An arginine sits among the leucines and aromatic side chains of a mostly helical site on the target, a bacterial PIN domain-containing protein. The binder was a 72-residue minibinder that met this surface with two helices.

Target sequence: MSFVVDCSVAARWLLPDEATPYTDAVFELLNAQDAVVPALFLSEFSNVFLKLSRQRKLTTELALSAVQRFTALGLEVDRHTPDPERLFTLADHYGLSAYDATYLELALRRGLPLACWDGGLKLAAVKAGLFLDIPSR

Starting binder: MEAEERAKRVLLFFRRVREVLYVFYLKRDDDDDDDDDDEILEILFILYYIAFDLAIEAIKEVKEERREEEEE

In silico complex, binder last:
Amino acid sequence: MSFVVDCSVAARWLLPDEATPYTDAVFELLNAQDAVVPALFLSEFSNVFLKLSRQRKLTTELALSAVQRFTALGLEVDRHTPDPERLFTLADHYGLSAYDATYLELALRRGLPLACWDGGLKLAAVKAGLFLDIPSR
Amino acid sequence: MEAEERAKRVLLFFRRVREVLYVFYLKRDDDDDDDDDDEILEILFILYYIAFDLAIEAIKEVKEERREEEEE
């Protein structure tokens, strides 16, 4: 069983001040399920920690360490490149950026639930019936 | 079963390190930045990332244990 995870959830696994019960619960699903990300994720994830380093919220060494540790987790990278027209159409229909539409496209194409934390992508995932909802107990 | 119990303990440790780091990070004053506070924060981040490594290993062990059980 697999699920797509967006950068806002996965980055929070390595950002203790941004962690939420939802992002923790998604991390714990890795015990039983496999996470999939689009190739775009790699650039987004690296950029999150690069920005934090440039803002002096993390040292450069810690920021690189976070990226290296995440890479060791070994998530599946889906390298299918969707047509620009498909991304545009999905983004327009769901009110998303083309970057967010890349995650929705992957989830739709593979028939997988999508773990995302907030914003327009969550609303789109809910509307598409793909949002990975984890009941809190 | 043994790997699942170890994973629970490692995940609890991971969350506890984060709780300590979160409290310390929130109380940090940007305008009154103390060198000792910065050193402590850096050590806590290193411990957090070590705890993350342990959590990843625990996840891998649970998956390995389940795969071995399926081969039987």
């Amino acid at each position: 069983m697999s699920f797509v995870v967006d950068c806002s959830v996965a980055a929070r696994w390595l950002l203790p001040d941004e962690a939420t019960p939802y992002t923790d619960a998604v991390f714990e699903l890795l015990n039983a399920q496999d996470a999939v990300v689009p190739a775009l994720f790699l650039s987004e994830f690296s950029n999150v920690f690069l920005k934090l380093s440039r803002q002096r919220k993390l040292t450069t060494e810690l920021a690189l360490s976070a990226v290296q540790r995440f890479t060791a987790l070994g998530l599946e990278v889906d390298r299918h490149t969707p047509d620009p027209e498909r991304l545009f159409t999905l983004a327009d229909h769901y009110g998303l950026s083309a970057y967010d539409a890349t995650y929705l496209e992957l989830a739709l194409r593979r028939g997988l639930p999508l773990a995302c934390w907030d914003g327009g992508l969550k609303l789109a995932a809910v509307k598409a019936g793909l949002f990975l909802d984890i009941p809190s107990r | 079963m043994e790997a699942e119990e170890r994973a629970k303990r490692v995940l609890l440790f991971f969350r506890r390190v984060r709780e300590v780091l979160y409290v310390f990070y929130l109380k940090r004053d940007d305008d009154d930045d103390d060198d000792d506070d910065d050193e402590i924060l850096e050590i806590l981040f290193i411990l957090y990332y070590i705890a993350f490594d342990l959590a990843i290993e625990a996840i891998k062990e649970v998956k390995e244990e389940r795969r071995e059980e399926e081969e039987e």

Every structure and outcome here came from computation, and none from experiment. Each round made its replacements in the incumbent, the best design up to that point.

## Round 1: R18→Q and L21→V

Binder R18 lay against target P16 and A19 and formed a salt bridge with D24, while binder L21 also touched P16. With R18→Q and L21→V in place, predicted binding rose, and both were kept. Q18 and V21 preserved the packing, and the salt bridge became a hydrogen bond. Elsewhere, binder K60 reached the backbone of target A72 and binder L11 lost target E28. Shorter side chains may have fitted better around the proline, though neither was tested alone.

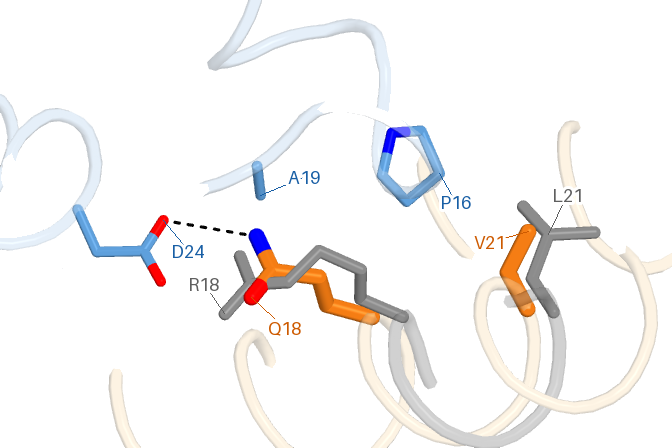
R18→Q and L21→V beside target P16, A19 and D24, with old side chains gray, new ones orange and target residues blue. The close-ups each come from a single predicted structure, whose polar contacts are dashed; only those that persist from model to model count as bonds in the text.

## Round 2: F52→L

Binder F52 nestled among target W13, L14, F27 and R69. F52→L probably left the binder holding the target less tightly, according to the prediction. Leucine retained all those neighbors except W13, while binder Y22 and F45 lost contact with target D17 and L62, respectively. A broad, flat ring seemed to fill this hollow better.

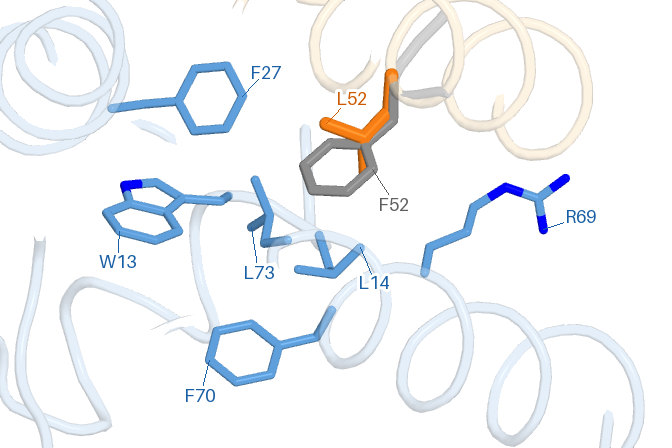
F52→L among target W13, L14, F27 and R69.

## Round 3: F45→W, Y48→L and D53→E

Binder F45 covered target P16, L58 and L62. Binder Y48 touched target L14 and P16 and hydrogen-bonded to the W13 backbone, and binder D53 paired with target R69. The predicted consequence of F45→W, Y48→L and D53→E was severe impairment. No reliable bound arrangement emerged, so added bulk, a missing hydroxyl and a longer acid all remained possible causes.

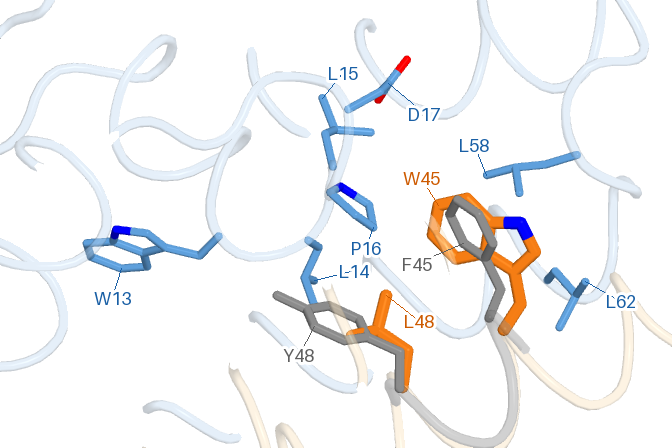
F45→W and Y48→L near target W13, L14, P16, L58 and L62.

## Round 4: Y49→W

Binder Y49 lay among target L14, L62, A66 and R69, hydrogen-bonding to the L14 backbone and, through its own backbone, to R69. Next to the incumbent, the Y49→W variant was predicted to bind far worse. It could not be placed on the target with confidence. Tryptophan lacks the hydroxyl and was presumably too wide for the space.

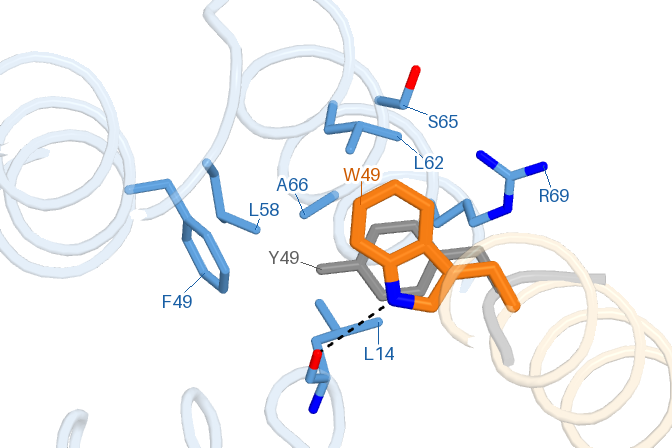
Y49→W near target L14, L62, A66 and R69.

## Round 5: E42→Y

Binder E42 rested against target L62. With E42→Y in place, modelled binding stayed about level, and the incumbent stood. The ring touched target T59 as well as L62, but extra contact at this edge apparently added little.

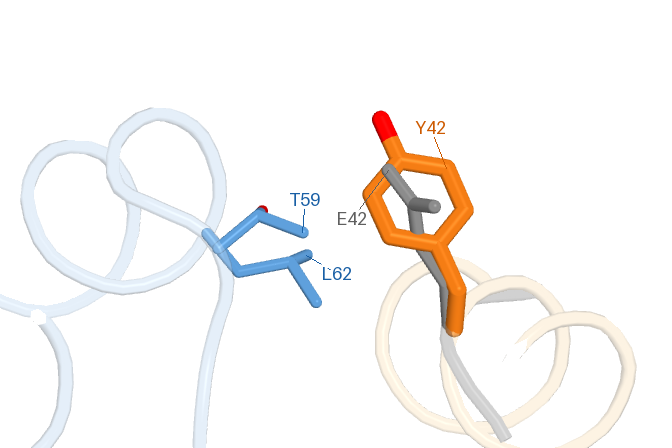
E42→Y beside target T59 and L62.

## Round 6: D53→M

Binder D53 leaned on target R69 and formed a salt bridge with it. D53→M was predicted to loosen the binder's hold. Methionine touched target A66 and R69, while binder R66 lost target A32. Nonpolar contact probably could not make up for the lost charge pair.

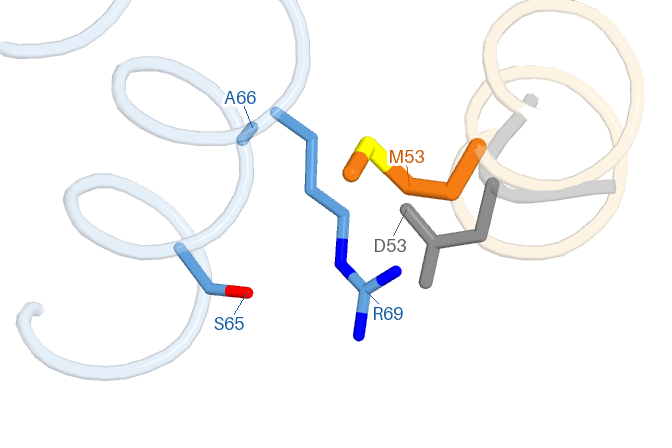
D53→M near target S65, A66 and R69, with the old binder laid onto the new pose.

## Round 7: F52→M, V62→I and R66→Y

Binder F52 occupied the hollow between target W13, L14, F27 and R69, and binder V62 touched target N31. Binder R66 met target A32 and hydrogen-bonded to the N31 backbone. What followed from F52→M, V62→I and R66→Y was a drop in predicted binding. M52 and I62 kept the same neighbors, but Y66 only grazed the target. Losing the hydrogen bond or the ring at 52 could each have contributed.

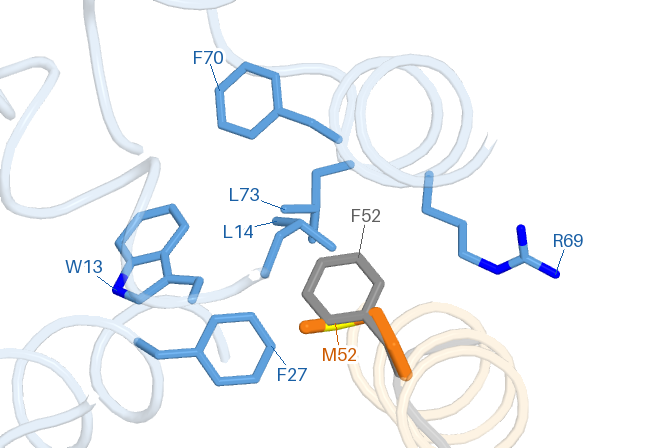
F52→M among target W13, L14, F27 and R69.

## Round 8: Y22→R

Binder Y22 lay against target D17. Next to the incumbent, the Y22→R variant bound better in the prediction, and it took over. Arginine touched the same aspartate. A positive charge plausibly suited this acidic neighbor, although no salt bridge appeared.

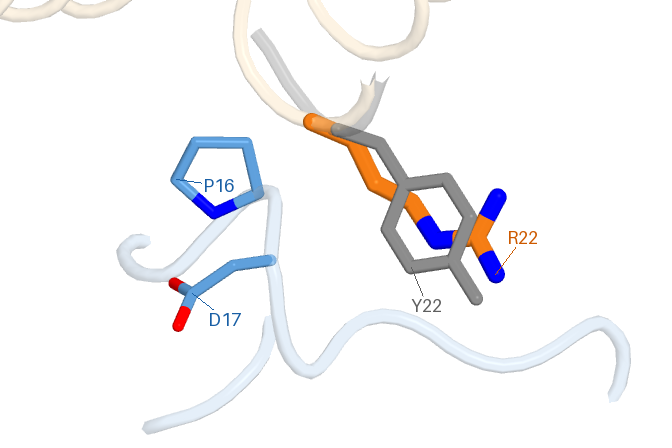
Y22→R beside target P16 and D17.

## Round 9: E2→S, Y25→I and I56→V

Binder E2 had no stable contact, Y25 touched target D17, and I56 met target F27, A72 and L73. With E2→S, Y25→I and I56→V in place, computed binding rose, and all three were carried forward. S2 stayed free, I25 kept D17, and V56 retained only L73. Binder K63 gained packing against target L30, while binder F52 lost target W13. These shifts did not clearly explain the gain.

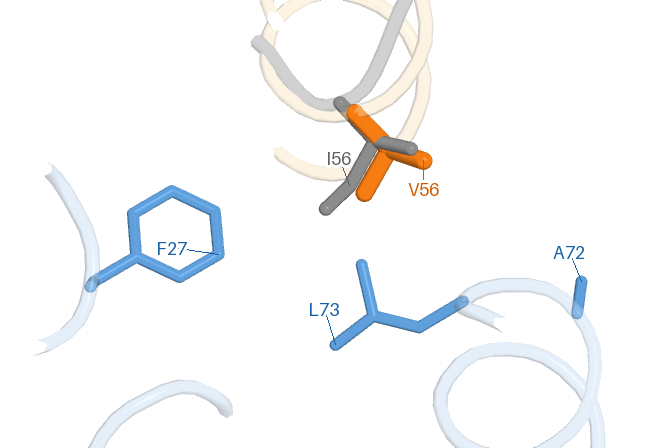
I56→V near target F27, A72 and L73.

## Round 10: F14→I, Y48→I and R66→L

Binder F14 touched target F27, and binder Y48 lay over target L14 and P16 while bonding to the W13 backbone. Binder R66 held target N31 and A32. F14→I, Y48→I and R66→L left the binder with a much weaker predicted grip. I14 and L66 made no lasting contact, I48 kept only P16, and binder Y49 lost its bond to the target L14 backbone. Aliphatic side chains cannot supply hydrogen bonds, which probably mattered alongside the lost packing.

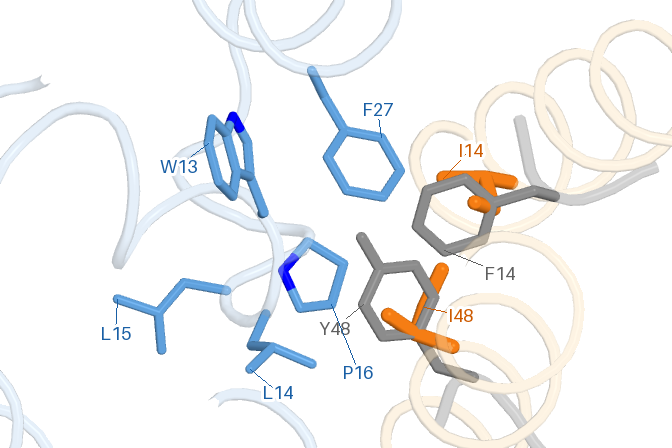
Y48→I and F14→I near target W13, L14, P16 and F27.

## Round 11: Q18→Y and I46→L

Binder Q18 touched target P16 and A19 and hydrogen-bonded to D24, whereas binder I46 only brushed target L62. The predicted effect of Q18→Y and I46→L was impairment. L46 remained marginal, and Y18 met P16 and D17 without the D24 bond. Binder L11 and F14 both lost target F27, and binder K8 took over from R15 in pairing with target E28. The bulky ring may have displaced the first helix.

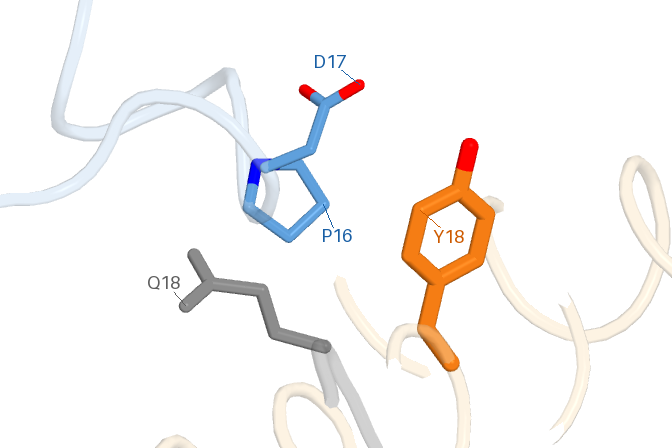
Q18→Y beside target P16 and D17, with the old binder laid onto the new pose.

## Round 12: R15→Y, Q18→N and K63→Q

Binder R15 formed salt bridges with target D24 and E28, and binder Q18 bonded to D24. Binder K63 paired with target D34 and bonded to the L30 and Q33 backbones. Against the incumbent, the variant with R15→Y, Q18→N and K63→Q was expected to bind far worse. Y15 kept its backbone bond to D24, N18 touched only P16, and Q63 kept only the L30 bond. Losing the salt bridges and glutamine's reach together was the likely cost.

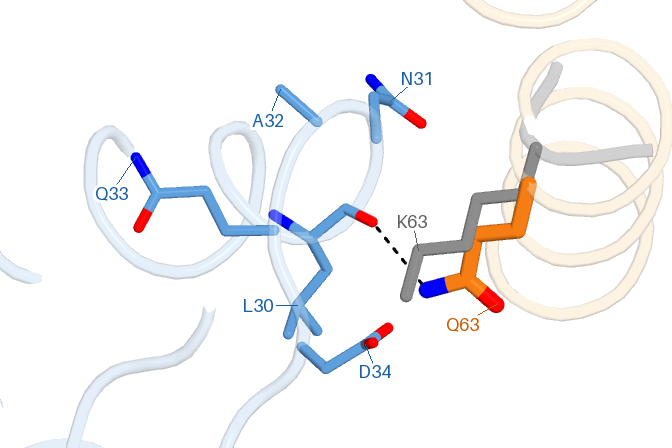
K63→Q near target L30, N31, Q33 and D34.

## Round 13: A7→L

Binder A7 had no regular contact with the target. With A7→L in place, predicted binding rose, giving a new incumbent. Leucine reached target N31, binder R66 gained a further hydrogen bond to that residue, and binder V56 met target F27. The longer side chain seemed to fill a gap and settle this end of the interface.

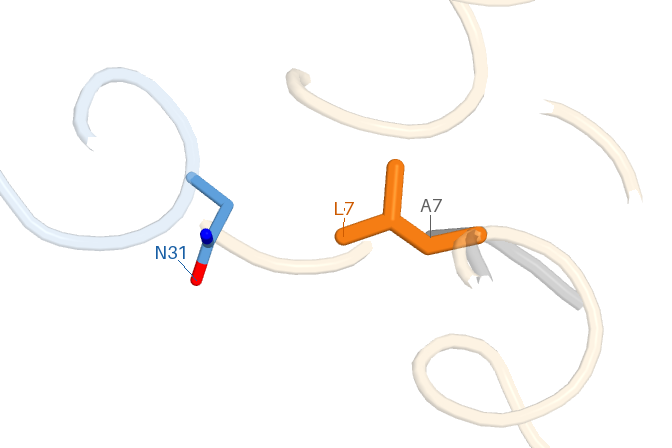
A7→L beside target N31.

## Round 14: E4→M and R15→K

Binder E4 had no settled contact, while binder R15 bridged target D24 and E28. E4→M and R15→K probably left the modelled complex about as tight as before, and neither was kept. M4 skimmed target N31, and K15 only grazed D24. The salt bridges vanished at little apparent cost, suggesting that they were dispensable, unless M4 compensated.

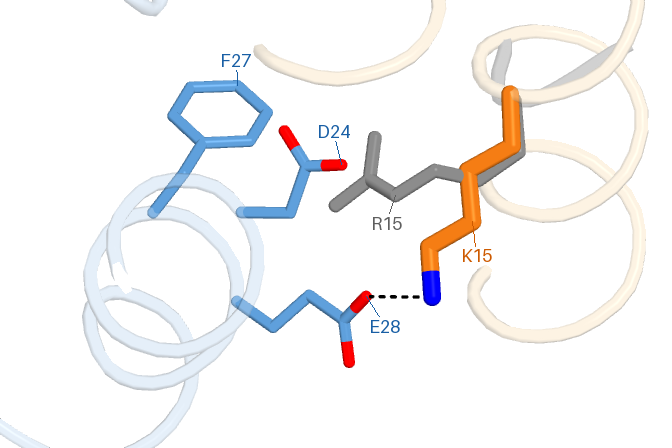
R15→K near target D24, F27 and E28.

## Round 15: E19→K

Binder E19 made no consistent contact with the target. E19→K had essentially no net effect on predicted binding and was dropped. Lysine found no partner either, which probably explained why reversing the charge mattered so little.

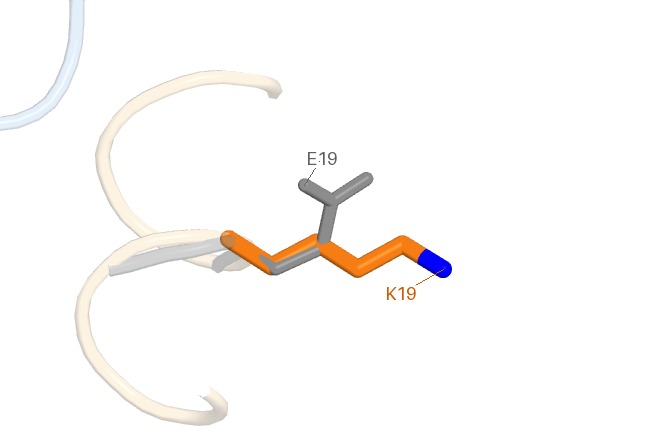
E19→K, with no target residue close enough to be drawn.

## Round 16: L11→I, F14→W and Y49→H

Binder L11 touched target F27 and E28, and binder F14 touched F27. Binder Y49 lay among target L14, L62, A66 and R69, bonded to the L14 backbone. Next to the incumbent, the variant with L11→I, F14→W and Y49→H bound worse in the model. I11 kept its neighbors, and W14 added target W13 and D24. H49 bonded to target S65 but lost L14 entirely. Histidine may have been too short, though its effect was not isolated.

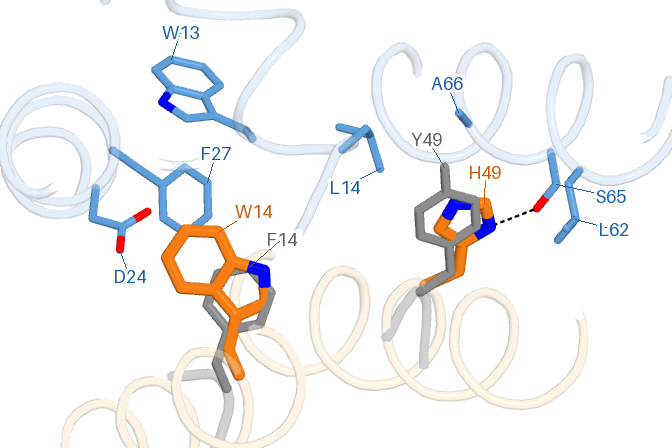
Y49→H and F14→W near target W13, L14, D24, F27 and S65.

## Round 17: F45→A, K60→E and K63→E

Binder F45 covered target P16, L58 and L62, K60 bonded to the target A72 backbone, and K63 paired with target D34. With F45→A, K60→E and K63→E in place, predicted binding fell sharply. A45 scarcely reached the leucines, E60 lost contact, and E63 gave up the backbone bonds to target L30 and Q33 while putting a negative charge near D34. Binder Y49 also lost its bond to target L14. Both lost packing and repulsion probably contributed.

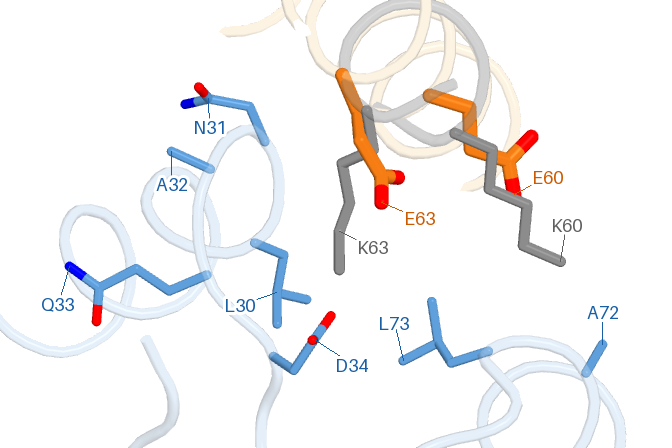
K63→E and K60→E near target L30, Q33, D34 and A72.

## Round 18: K27→R

Binder K27 had no persistent contact with the target. K27→R left the expected grip about the same, and the incumbent stood. Arginine likewise made no steady contact, so the interface presumably had little reason to change.

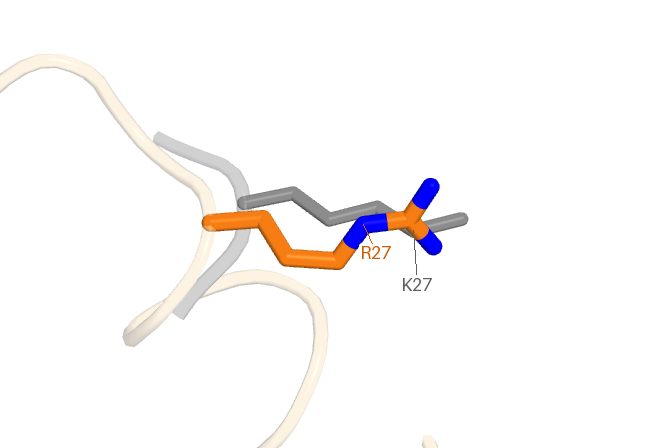
K27→R, with no target residue close enough to be drawn.

## The resulting design

The best design came from round 13 and was predicted to bind far better than the start, with a confidently modelled interface. It carried E2→S, A7→L, R18→Q, L21→V, Y22→R, Y25→I and I56→V.

Final binder: MSAEERLKRVLLFFRRVQEVVRVFILKRDDDDDDDDDDEILEILFILYYIAFDLAVEAIKEVKEERREEEEE

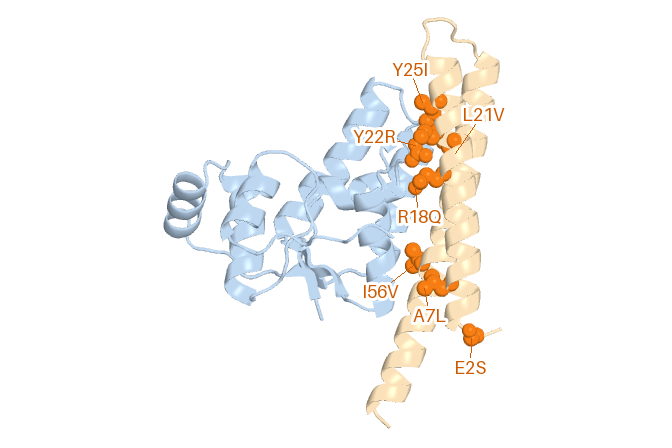
The final complex, with the target pale blue, the binder pale orange and side chains that differ from the start as orange spheres.

## What the target wanted

The predictions favored an aromatic core on the binder's second helix: F45 over target P16, L58 and L62, Y48 and Y49 bonded to the backbones of target W13 and L14, and F52 against target L14, F27 and R69. The evidence was cleanest at 49 and 52, where tryptophan and leucine, respectively, did harm alone. Positions 45 and 48 were changed only alongside others.

Around that core, the predictions favored aspartate at binder 53 for target R69, leucine at 7 against target N31, and arginine at 22 near target D17, where the final model also showed it bonding to the P16 and A19 backbones. Grouped replacements supported glutamine at 18, modest aliphatic side chains at 21, 25 and 56, and basic residues at 60, 63 and 66 that could reach the target's backbone. Binder positions 19, 27 and 42 tolerated the replacements tried.

The changes to avoid, by these predictions, were resizing the core rings, trading backbone hydrogen bonds or the R69 salt bridge for nonpolar contact, and placing an acid near target D34.